# A helical minibinder against a Novosphingobium receiver domain

The target is a response regulator receiver domain-containing protein from Novosphingobium. Its site combines hydrophobic helical surfaces with a strand and several acidic side chains. All structures here are computed, and every judgment about binding rests on calculation, not experiment.

Target sequence: MQFWAFVSSVPAILVVDDEVLIAWNLAMDLESMGAEVIGPFHSLDDALAGVADVTPTLAVLDINLHDRKVWPLAEVLSERGVPMLFVSADIDHGHIAARFPSARKVQKPISAAELKRHVSEMTASTLG

Starting binder, 64 residues: SSIEQYIAILSYLLRLRREARRRYERAVREGDEEEARRAYAEYFLYRALYFQAFAILRAKLARQ

Co-folded model of the target and the binder:
Amino acid sequence: MQFWAFVSSVPAILVVDDEVLIAWNLAMDLESMGAEVIGPFHSLDDALAGVADVTPTLAVLDINLHDRKVWPLAEVLSERGVPMLFVSADIDHGHIAARFPSARKVQKPISAAELKRHVSEMTASTLG
Amino acid sequence: SSIEQYIAILSYLLRLRREARRRYERAVREGDEEEARRAYAEYFLYRALYFQAFAILRAKLARQ
Repeated sequence: MQFWAFVSSVPAILVVDDEVLIAWNLAMDLESMGAEVIGPFHSLDDALAGVADVTPTLAVLDINLHDRKVWPLAEVLSERGVPMLFVSADIDHGHIAARFPSARKVQKPISAAELKRHVSEMTASTLG
Repeated sequence: SSIEQYIAILSYLLRLRREARRRYERAVREGDEEEARRAYAEYFLYRALYFQAFAILRAKLARQ
């Protein structure tokens, strides 16, 4: 069956950021690249619920979600083998290196070109 | 506000698109061609509506 390549080749990218305008700008940039955004979600609880029955291709995550850290979600995604890009004004380099050693991190603001580069590398040199 | 209303619309359209994608994938696995065609059409309809609503939101935010 070849149908899967058409629809399933669209990467499903989780976006979580409590700053509403930033979250939607990330979503717009990713959709313009040909991805399907899951979310965007603005709270840890909404994001956890949003991935309960779907596994993203990769995730773009803020670290601080109001007064909570994203770590419970990051643990769930890591257990599922979901590649993660942390985009935050307040990067905890030591914690990420210890708990999520293959995760990427970028300090806010992230440009559309920078986002595209990371996402392309994370989705593994897909031709075209 | 108008911005909040558009965000709610965008969220709803993304949810509908994700549901259409799931329906498509299931229909193909089960060999239900009629449902697969409907879900495929709905996926691209919601994607198109999403981009139209997105353009409106972006224009509203640029005026702030």

The binder lays two helices across the site, with hydrophobic residues against target Trp24 and Met28 and arginines facing target Glu31, Glu36 and Asp53. Each variant is made from and compared with the reference, meaning the best design so far.

## Along the two binder helices

The first variant is Arg21→Trp/Phe54→Tyr. Binder Arg21 forms a salt bridge with target Glu36 and hydrogen-bonds to the backbone of target Val10, while Phe54 rests on target Met28. With these changes, the binder is expected to bind far less tightly, and the starting design remains the reference. No reliable binding mode emerges. Losing the arginine's charge is a plausible cause, but the two changes cannot be separated.

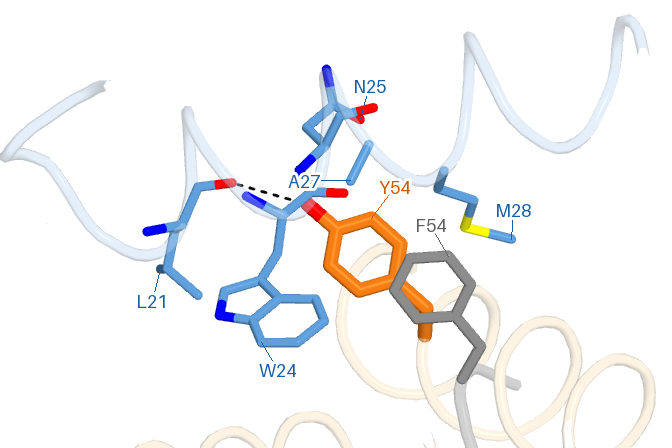
Phe54→Tyr, with the old side chain gray, the new one orange, and target residues including Trp24, Ala27 and Met28 blue. Throughout, dashed lines are the polar contacts of just the one model drawn; the text follows the consensus of the predictions, so the two can differ.

Leu14→Ser replaces a first-helix leucine that lies against target Trp24. Versus the reference, this variant is predicted to be the stronger binder by a wide margin, and it becomes the new reference. Ser14 hydrogen-bonds to the backbone of target Gly39. Elsewhere, binder Arg17 gains a salt bridge to target Glu36, Phe54 reaches target Glu31, and Arg58 hydrogen-bonds to target Ser32. A small hydroxyl side chain may satisfy exposed backbone while letting both helices settle more closely.

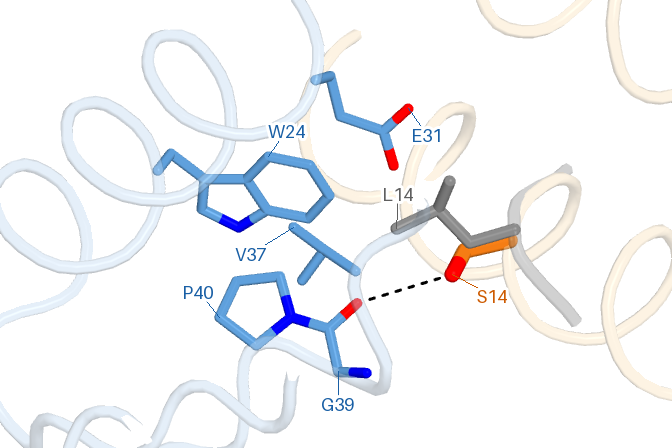
Leu14→Ser beside target Trp24, Val37 and Gly39.

Arg21→Asp reverses the charge of a side chain that now lies along target Val7 and Val10, bonds to their backbones and pairs with target Glu36. The bottom line is much poorer predicted binding, and the change is dropped. The binder cannot be placed with confidence. Aspartate cannot donate those hydrogen bonds and would likely repel the glutamate.

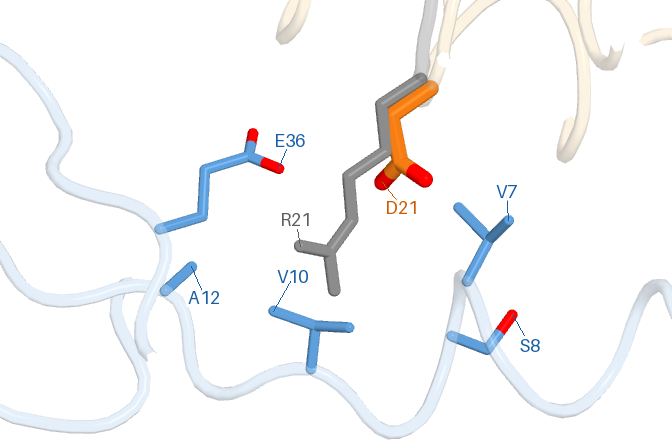
Arg21→Asp laid onto the earlier design's pose, near target Val7, Val10 and Glu36.

On the second helix, Phe51→Leu removes a ring that leans on target Glu31. This variant is predicted to bind less strongly, so the reference stands. Leu51 only grazes the glutamate, suggesting that the broader ring covers its methylene groups better.

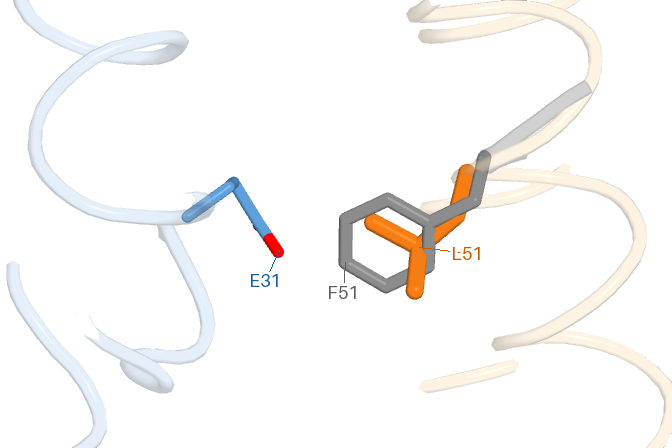
Phe51→Leu next to target Glu31.

## The hydrophobic patches

In Ile7→Leu/Tyr40→Glu/Ala48→Asp, the original isoleucine touches target Val20 and Trp24, the tyrosine covers target Phe3 and Val7, and the alanine has no consistent partner. Together these changes are predicted to strongly disfavor binding, and none is kept. Leu7 retains only target Trp24, Glu40 only target Phe3, and Asp48 stays unengaged. Binder Arg17 loses its salt bridge to target Glu36, and some packing on target Phe6 and Val10 disappears. Thinner hydrophobic cover and added negative charge against an acidic target could both contribute.

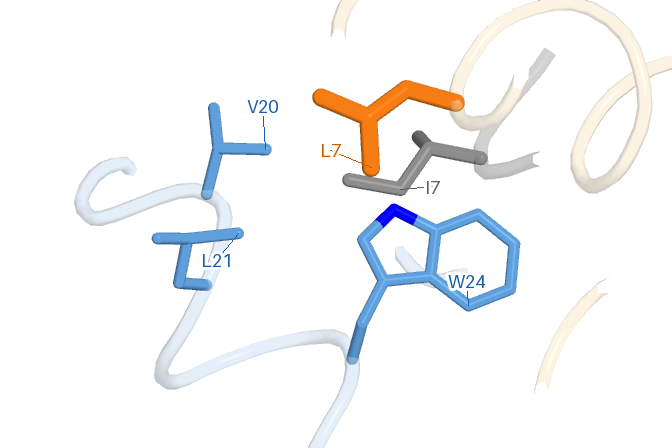
Ile7→Leu near target Val20, Leu21 and Trp24.

Next comes Leu10→Val/Arg18→Phe/Arg58→Tyr. Binder Leu10 sits on target Trp24, Arg18 brushes target Glu36 and Ile38, and Arg58 lies over target Met28 while bonding to target Ser32. Carrying these changes, the binder is expected to attach much less firmly, and they are discarded. Valine and tyrosine preserve the packing of their predecessors, and Phe18 nestles against target Ala12, Ile38 and Val54. However, the hydrogen bond to target Ser32 is gone, as is binder Arg21's to the target Val7 backbone. The added nonpolar contact apparently fails to make up for the losses.

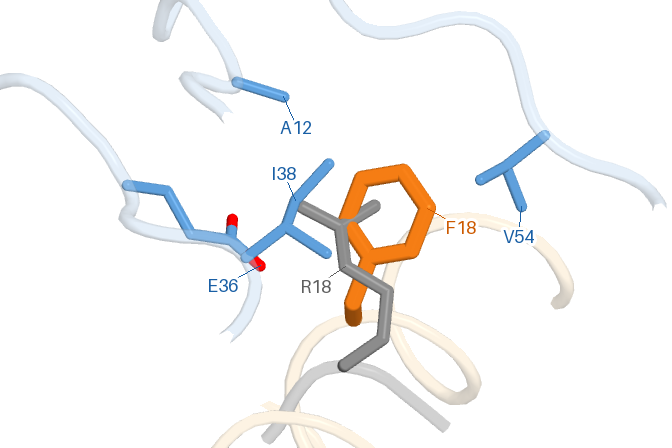
Arg18→Phe among target Ala12, Glu36, Ile38 and Val54.

Leu61→Phe enlarges a residue near the binder's C-terminus that just reaches target Leu21, Asn25 and Met28. With this change, the binder is expected to bind less tightly, so leucine stays. The ring makes fuller contact with those residues and adds target Trp24, so the contacts do not explain the decline.

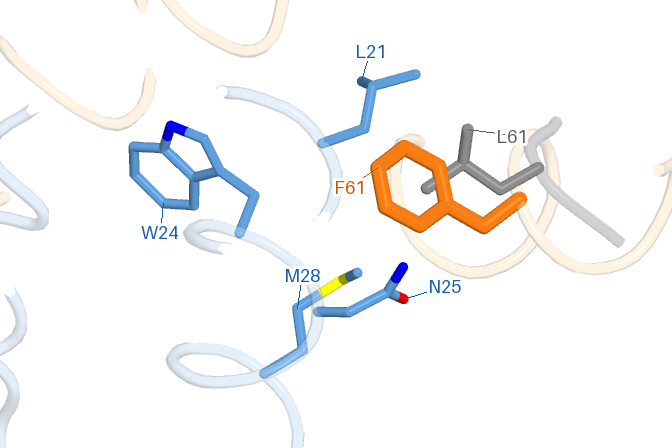
Leu61→Phe facing target Leu21, Trp24, Asn25 and Met28.

Arg18→Lys/Tyr24→Val/Phe54→Leu spans the site. Binder Arg18 skims target Glu36 and Ile38; Tyr24 lies against target Trp4 and Val7, bonding to the former's backbone; and Phe54 covers target Met28 and Glu31. Versus the reference, this is modelled as a far weaker binder, and it is set aside. It has no dependable pose, and this variant alone cannot show which change is responsible.

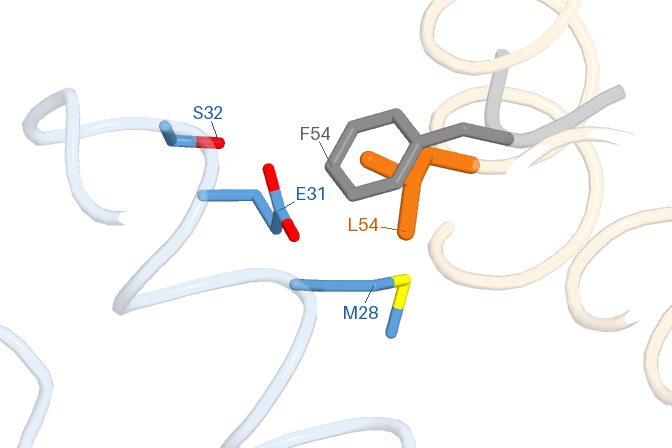
Phe54→Leu beside target Met28, Glu31 and Ser32.

## Around the target's glutamates and strand

Arg17→Asn shortens the binder side chain that forms salt bridges with target Glu31 and Glu36. The prediction comes down to much poorer binding, and arginine is retained. No convincing complex forms in the model, presumably because a short, neutral amide can neither span the carboxylates nor offset their charge.

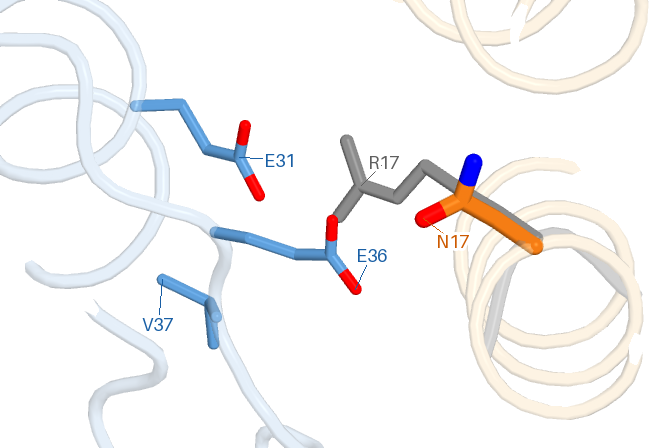
Arg17→Asn laid onto the earlier design's pose, with target Glu31, Glu36 and Val37.

Arg18→Lys now appears alone, keeping the charge of a residue in only glancing contact with target Glu36 and Ile38. The variant is predicted to bind far less strongly and is not kept. Its placement is uncertain, which the arginine's sparse contacts do not explain. This change could by itself account for the result of Arg18→Lys/Tyr24→Val/Phe54→Leu.

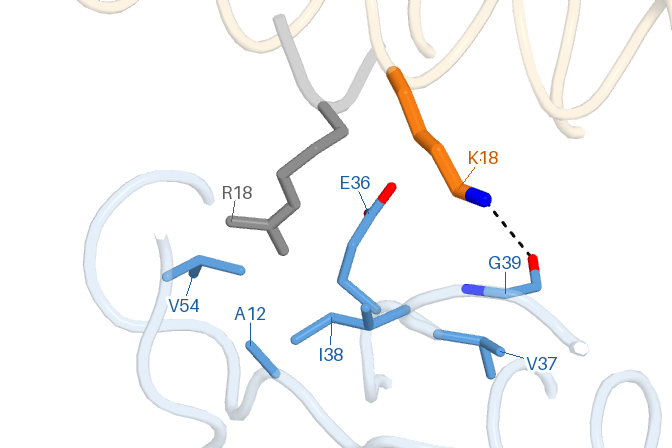
Arg18→Lys near target Glu36, Ile38 and Val54.

Ser14→Phe/Tyr40→Met replaces the serine bonded to the target Gly39 backbone and the tyrosine over target Phe3 and Val7. Within the binding region, this pair is computed to weigh heavily against binding, and the reference is unchanged. The pose is unresolved. Phenylalanine cannot make serine's hydrogen bond and may crowd the backbone, although the methionine could also contribute.

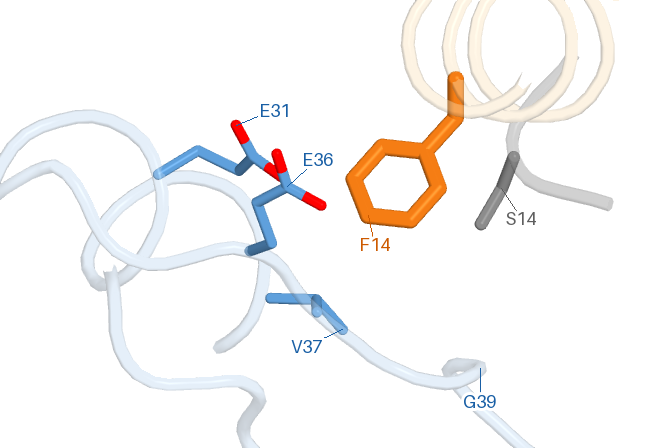
Ser14→Phe beside target Glu36, Val37 and Gly39.

In Leu10→Val/Tyr24→Phe/Arg58→Asn, the leucine contacts target Trp24, the tyrosine target Trp4 and Val7, and the arginine target Met28 and Ser32. Carrying this set, the binder is predicted to attach far less firmly, so it is dropped. There is no trustworthy pose to inspect. Removing the tyrosine hydroxyl and shortening the other side chains may loosen several places at once.

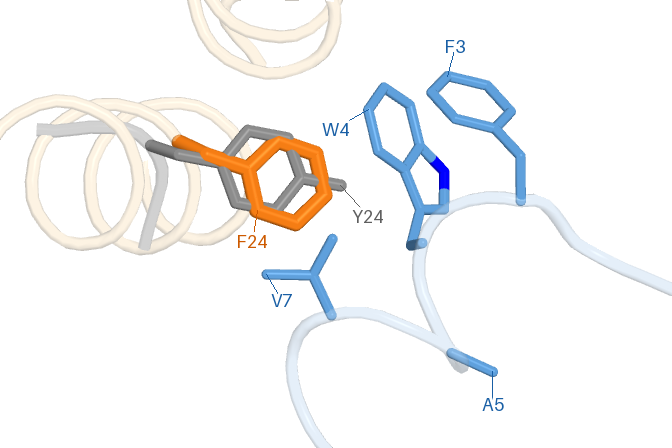
Tyr24→Phe near target Phe3, Trp4 and Val7.

Ser11→Pro/Arg21→Glu/Tyr50→Asp alters a serine that grazes target Trp24, the arginine linking target Val7, Val10 and Glu36, and a tyrosine lying across target Trp24 and Glu31. With these changes, binding is expected to be much less tight, and none goes forward. The binder finds no settled position. Proline could distort the first helix, and either new carboxylate could repel a target glutamate.

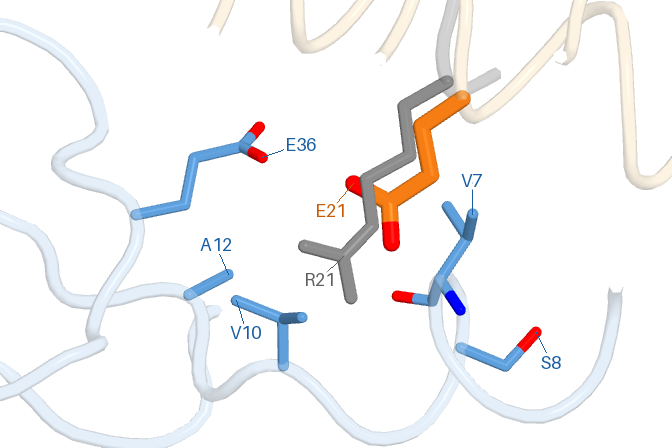
Arg21→Glu laid onto the earlier design's pose, facing target Val7, Val10 and Glu36.

## From the target's N-terminal helix to the strand

Glu25→Gln neutralizes a binder residue at the edge of contact with target Ser8. Compared with the reference, this is predicted to be the weaker binder, and glutamate stays. Gln25 has no lasting contact, and binder Arg21 stops packing against target Val7. The glutamate may help position that arginine, one helical turn away.

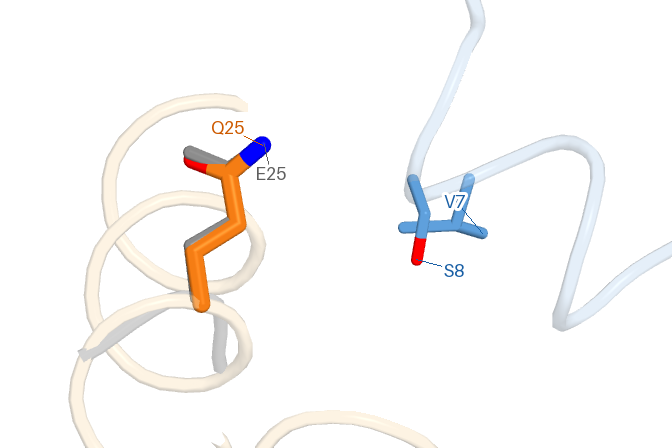
Glu25→Gln beside target Val7 and Ser8.

Arg21→His puts an imidazole in place of the group that joins target Glu36 to the backbones of target Val7 and Val10. The upshot is much poorer predicted binding, and the change is rejected. His21 still touches target Val7 and hydrogen-bonds to its backbone and to target Glu36, but the salt bridge and the contact with target Val10 are gone. As with the other replacements here, the likely shortfall is arginine's combination of reach and charge.

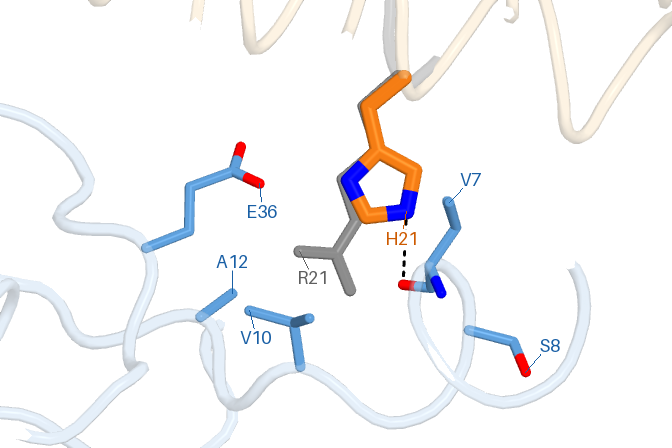
Arg21→His among target Val7, Val10 and Glu36.

Ser11→Asn/Arg17→Thr changes the serine that brushes target Trp24 and the arginine between target Glu31 and Glu36. This variant is expected to bind much less strongly and is left behind. Its binding mode is undefined. Losing the salt bridges is a likely cause, in keeping with Arg17→Asn, though the serine change is not tested alone.

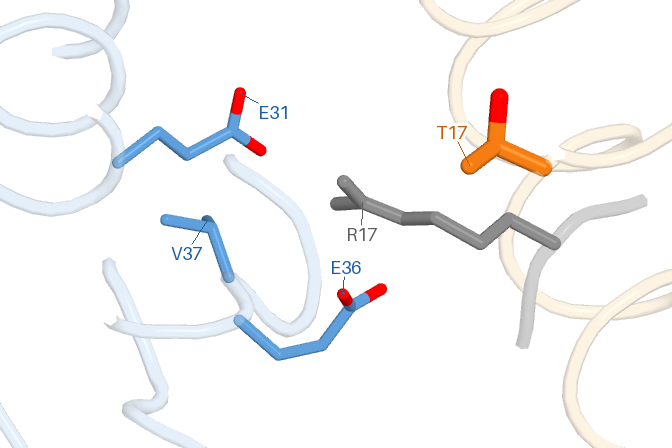
Arg17→Thr near target Glu31, Glu36 and Val37.

## Across the strand and its flanking helices

In Arg18→Thr/Leu49→Lys/Phe51→Leu, the arginine lightly touches target Glu36 and Ile38, the leucine has no regular target contact, and the phenylalanine rests on target Glu31. Together these changes are predicted to favor binding, and the variant becomes the reference. Thr18 meets target Val54, Lys49 stays unengaged, and Leu51 only skims target Glu31. Binder Arg17 adds a hydrogen bond to the target Val37 backbone, Tyr43 settles against target Glu36, and Arg22 trades its salt bridge with target Asp53 for contact with target Val54. Some packing on target Val7 and Val10 is lost.

Because Phe51→Leu alone is unfavorable, the gain plausibly comes from the other changes. Compact threonine may fit better beside the strand, while lysine restores the positive charge removed with the arginine, but neither is isolated.

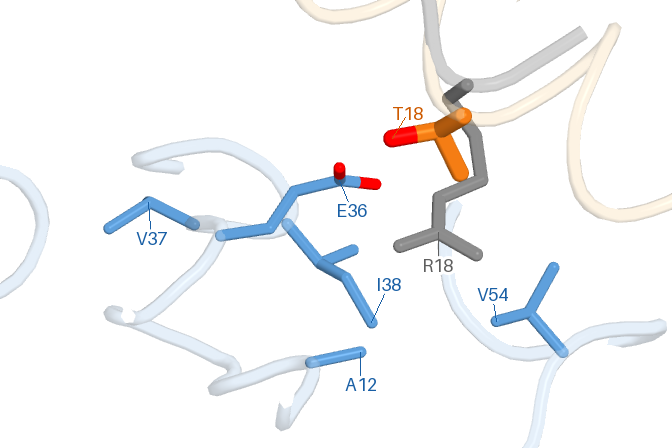
Arg18→Thr beside target Glu36, Val37, Ile38 and Val54.

Arg17→Met/Ala36→Tyr replaces the arginine now holding target Glu31, Glu36 and the Val37 backbone, along with an alanine that has no stable partner. Carrying both, the binder is expected to attach far less firmly, and the reference holds. No clear pose results. Methionine offers length without charge or hydrogen-bond donors, which probably matters here, although the tyrosine's bulk may contribute.

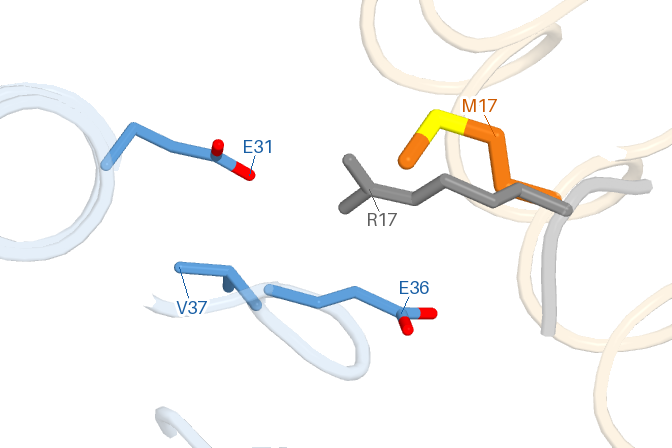
Arg17→Met facing target Glu31, Glu36 and Val37.

Tyr24→Val/Phe54→Met exchanges two aromatic residues. Binder Tyr24 contacts target Phe3, Trp4 and Val7 and bonds to the tryptophan's backbone, while Phe54 covers target Ala27, Met28 and Glu31. With this pair, the binder is expected to bind more tightly, and both changes are kept. Val24 retains target Trp4 and Val7 without the hydrogen bond, and Met54 adds target Trp24 to the ring's former partners. Binder Arg58 bonds to the target Met28 backbone, and binder Tyr43 takes over from Phe44 against target Phe6. Flexible methionine may follow the helical surface better, but the credit belongs to the pair.

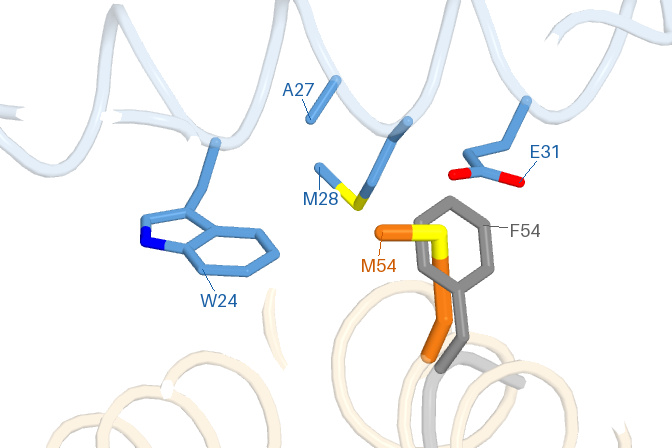
Phe54→Met against target Trp24, Ala27, Met28 and Glu31.

## The interface as a whole

That variant is the best overall and is predicted to bind far better than the starting design. It carries Leu14→Ser/Arg18→Thr/Tyr24→Val/Leu49→Lys/Phe51→Leu/Phe54→Met.

Final binder: SSIEQYIAILSYLSRLRTEARRRVERAVREGDEEEARRAYAEYFLYRAKYLQAMAILRAKLARQ

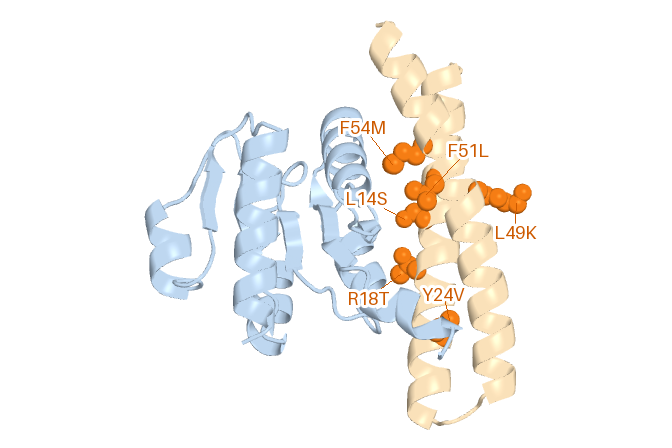
The final complex, with the target pale blue, the binder pale orange, and side chains that differ from the start as orange spheres.

The predictions favor a polar center on the binder's first helix. Arginines at positions 17 and 21 pair with the target's glutamates and hydrogen-bond to its backbone, and every variant replacing either fares far worse. Position 14 favors a small hydrogen-bonding residue, with serine giving the only large gain. Position 18 accepts threonine in combination, whereas lysine is strongly disfavored, and position 25 prefers glutamate to glutamine.

Around that center, the favored designs keep hydrophobic cover: binder Ile7, Leu10, Tyr50 and Met54 around target Trp24, and binder Val24, Tyr40 and Tyr43 on the target's N-terminal helix. Tested singly, phenylalanine is preferred to leucine at binder position 51, even though the final design carries leucine, while the reverse holds at 61. The predictions argue against placing acidic residues opposite the target's glutamates, restoring bulk at position 14, or buying extra hydrophobic contact at the expense of the arginines' salt bridges and backbone hydrogen bonds.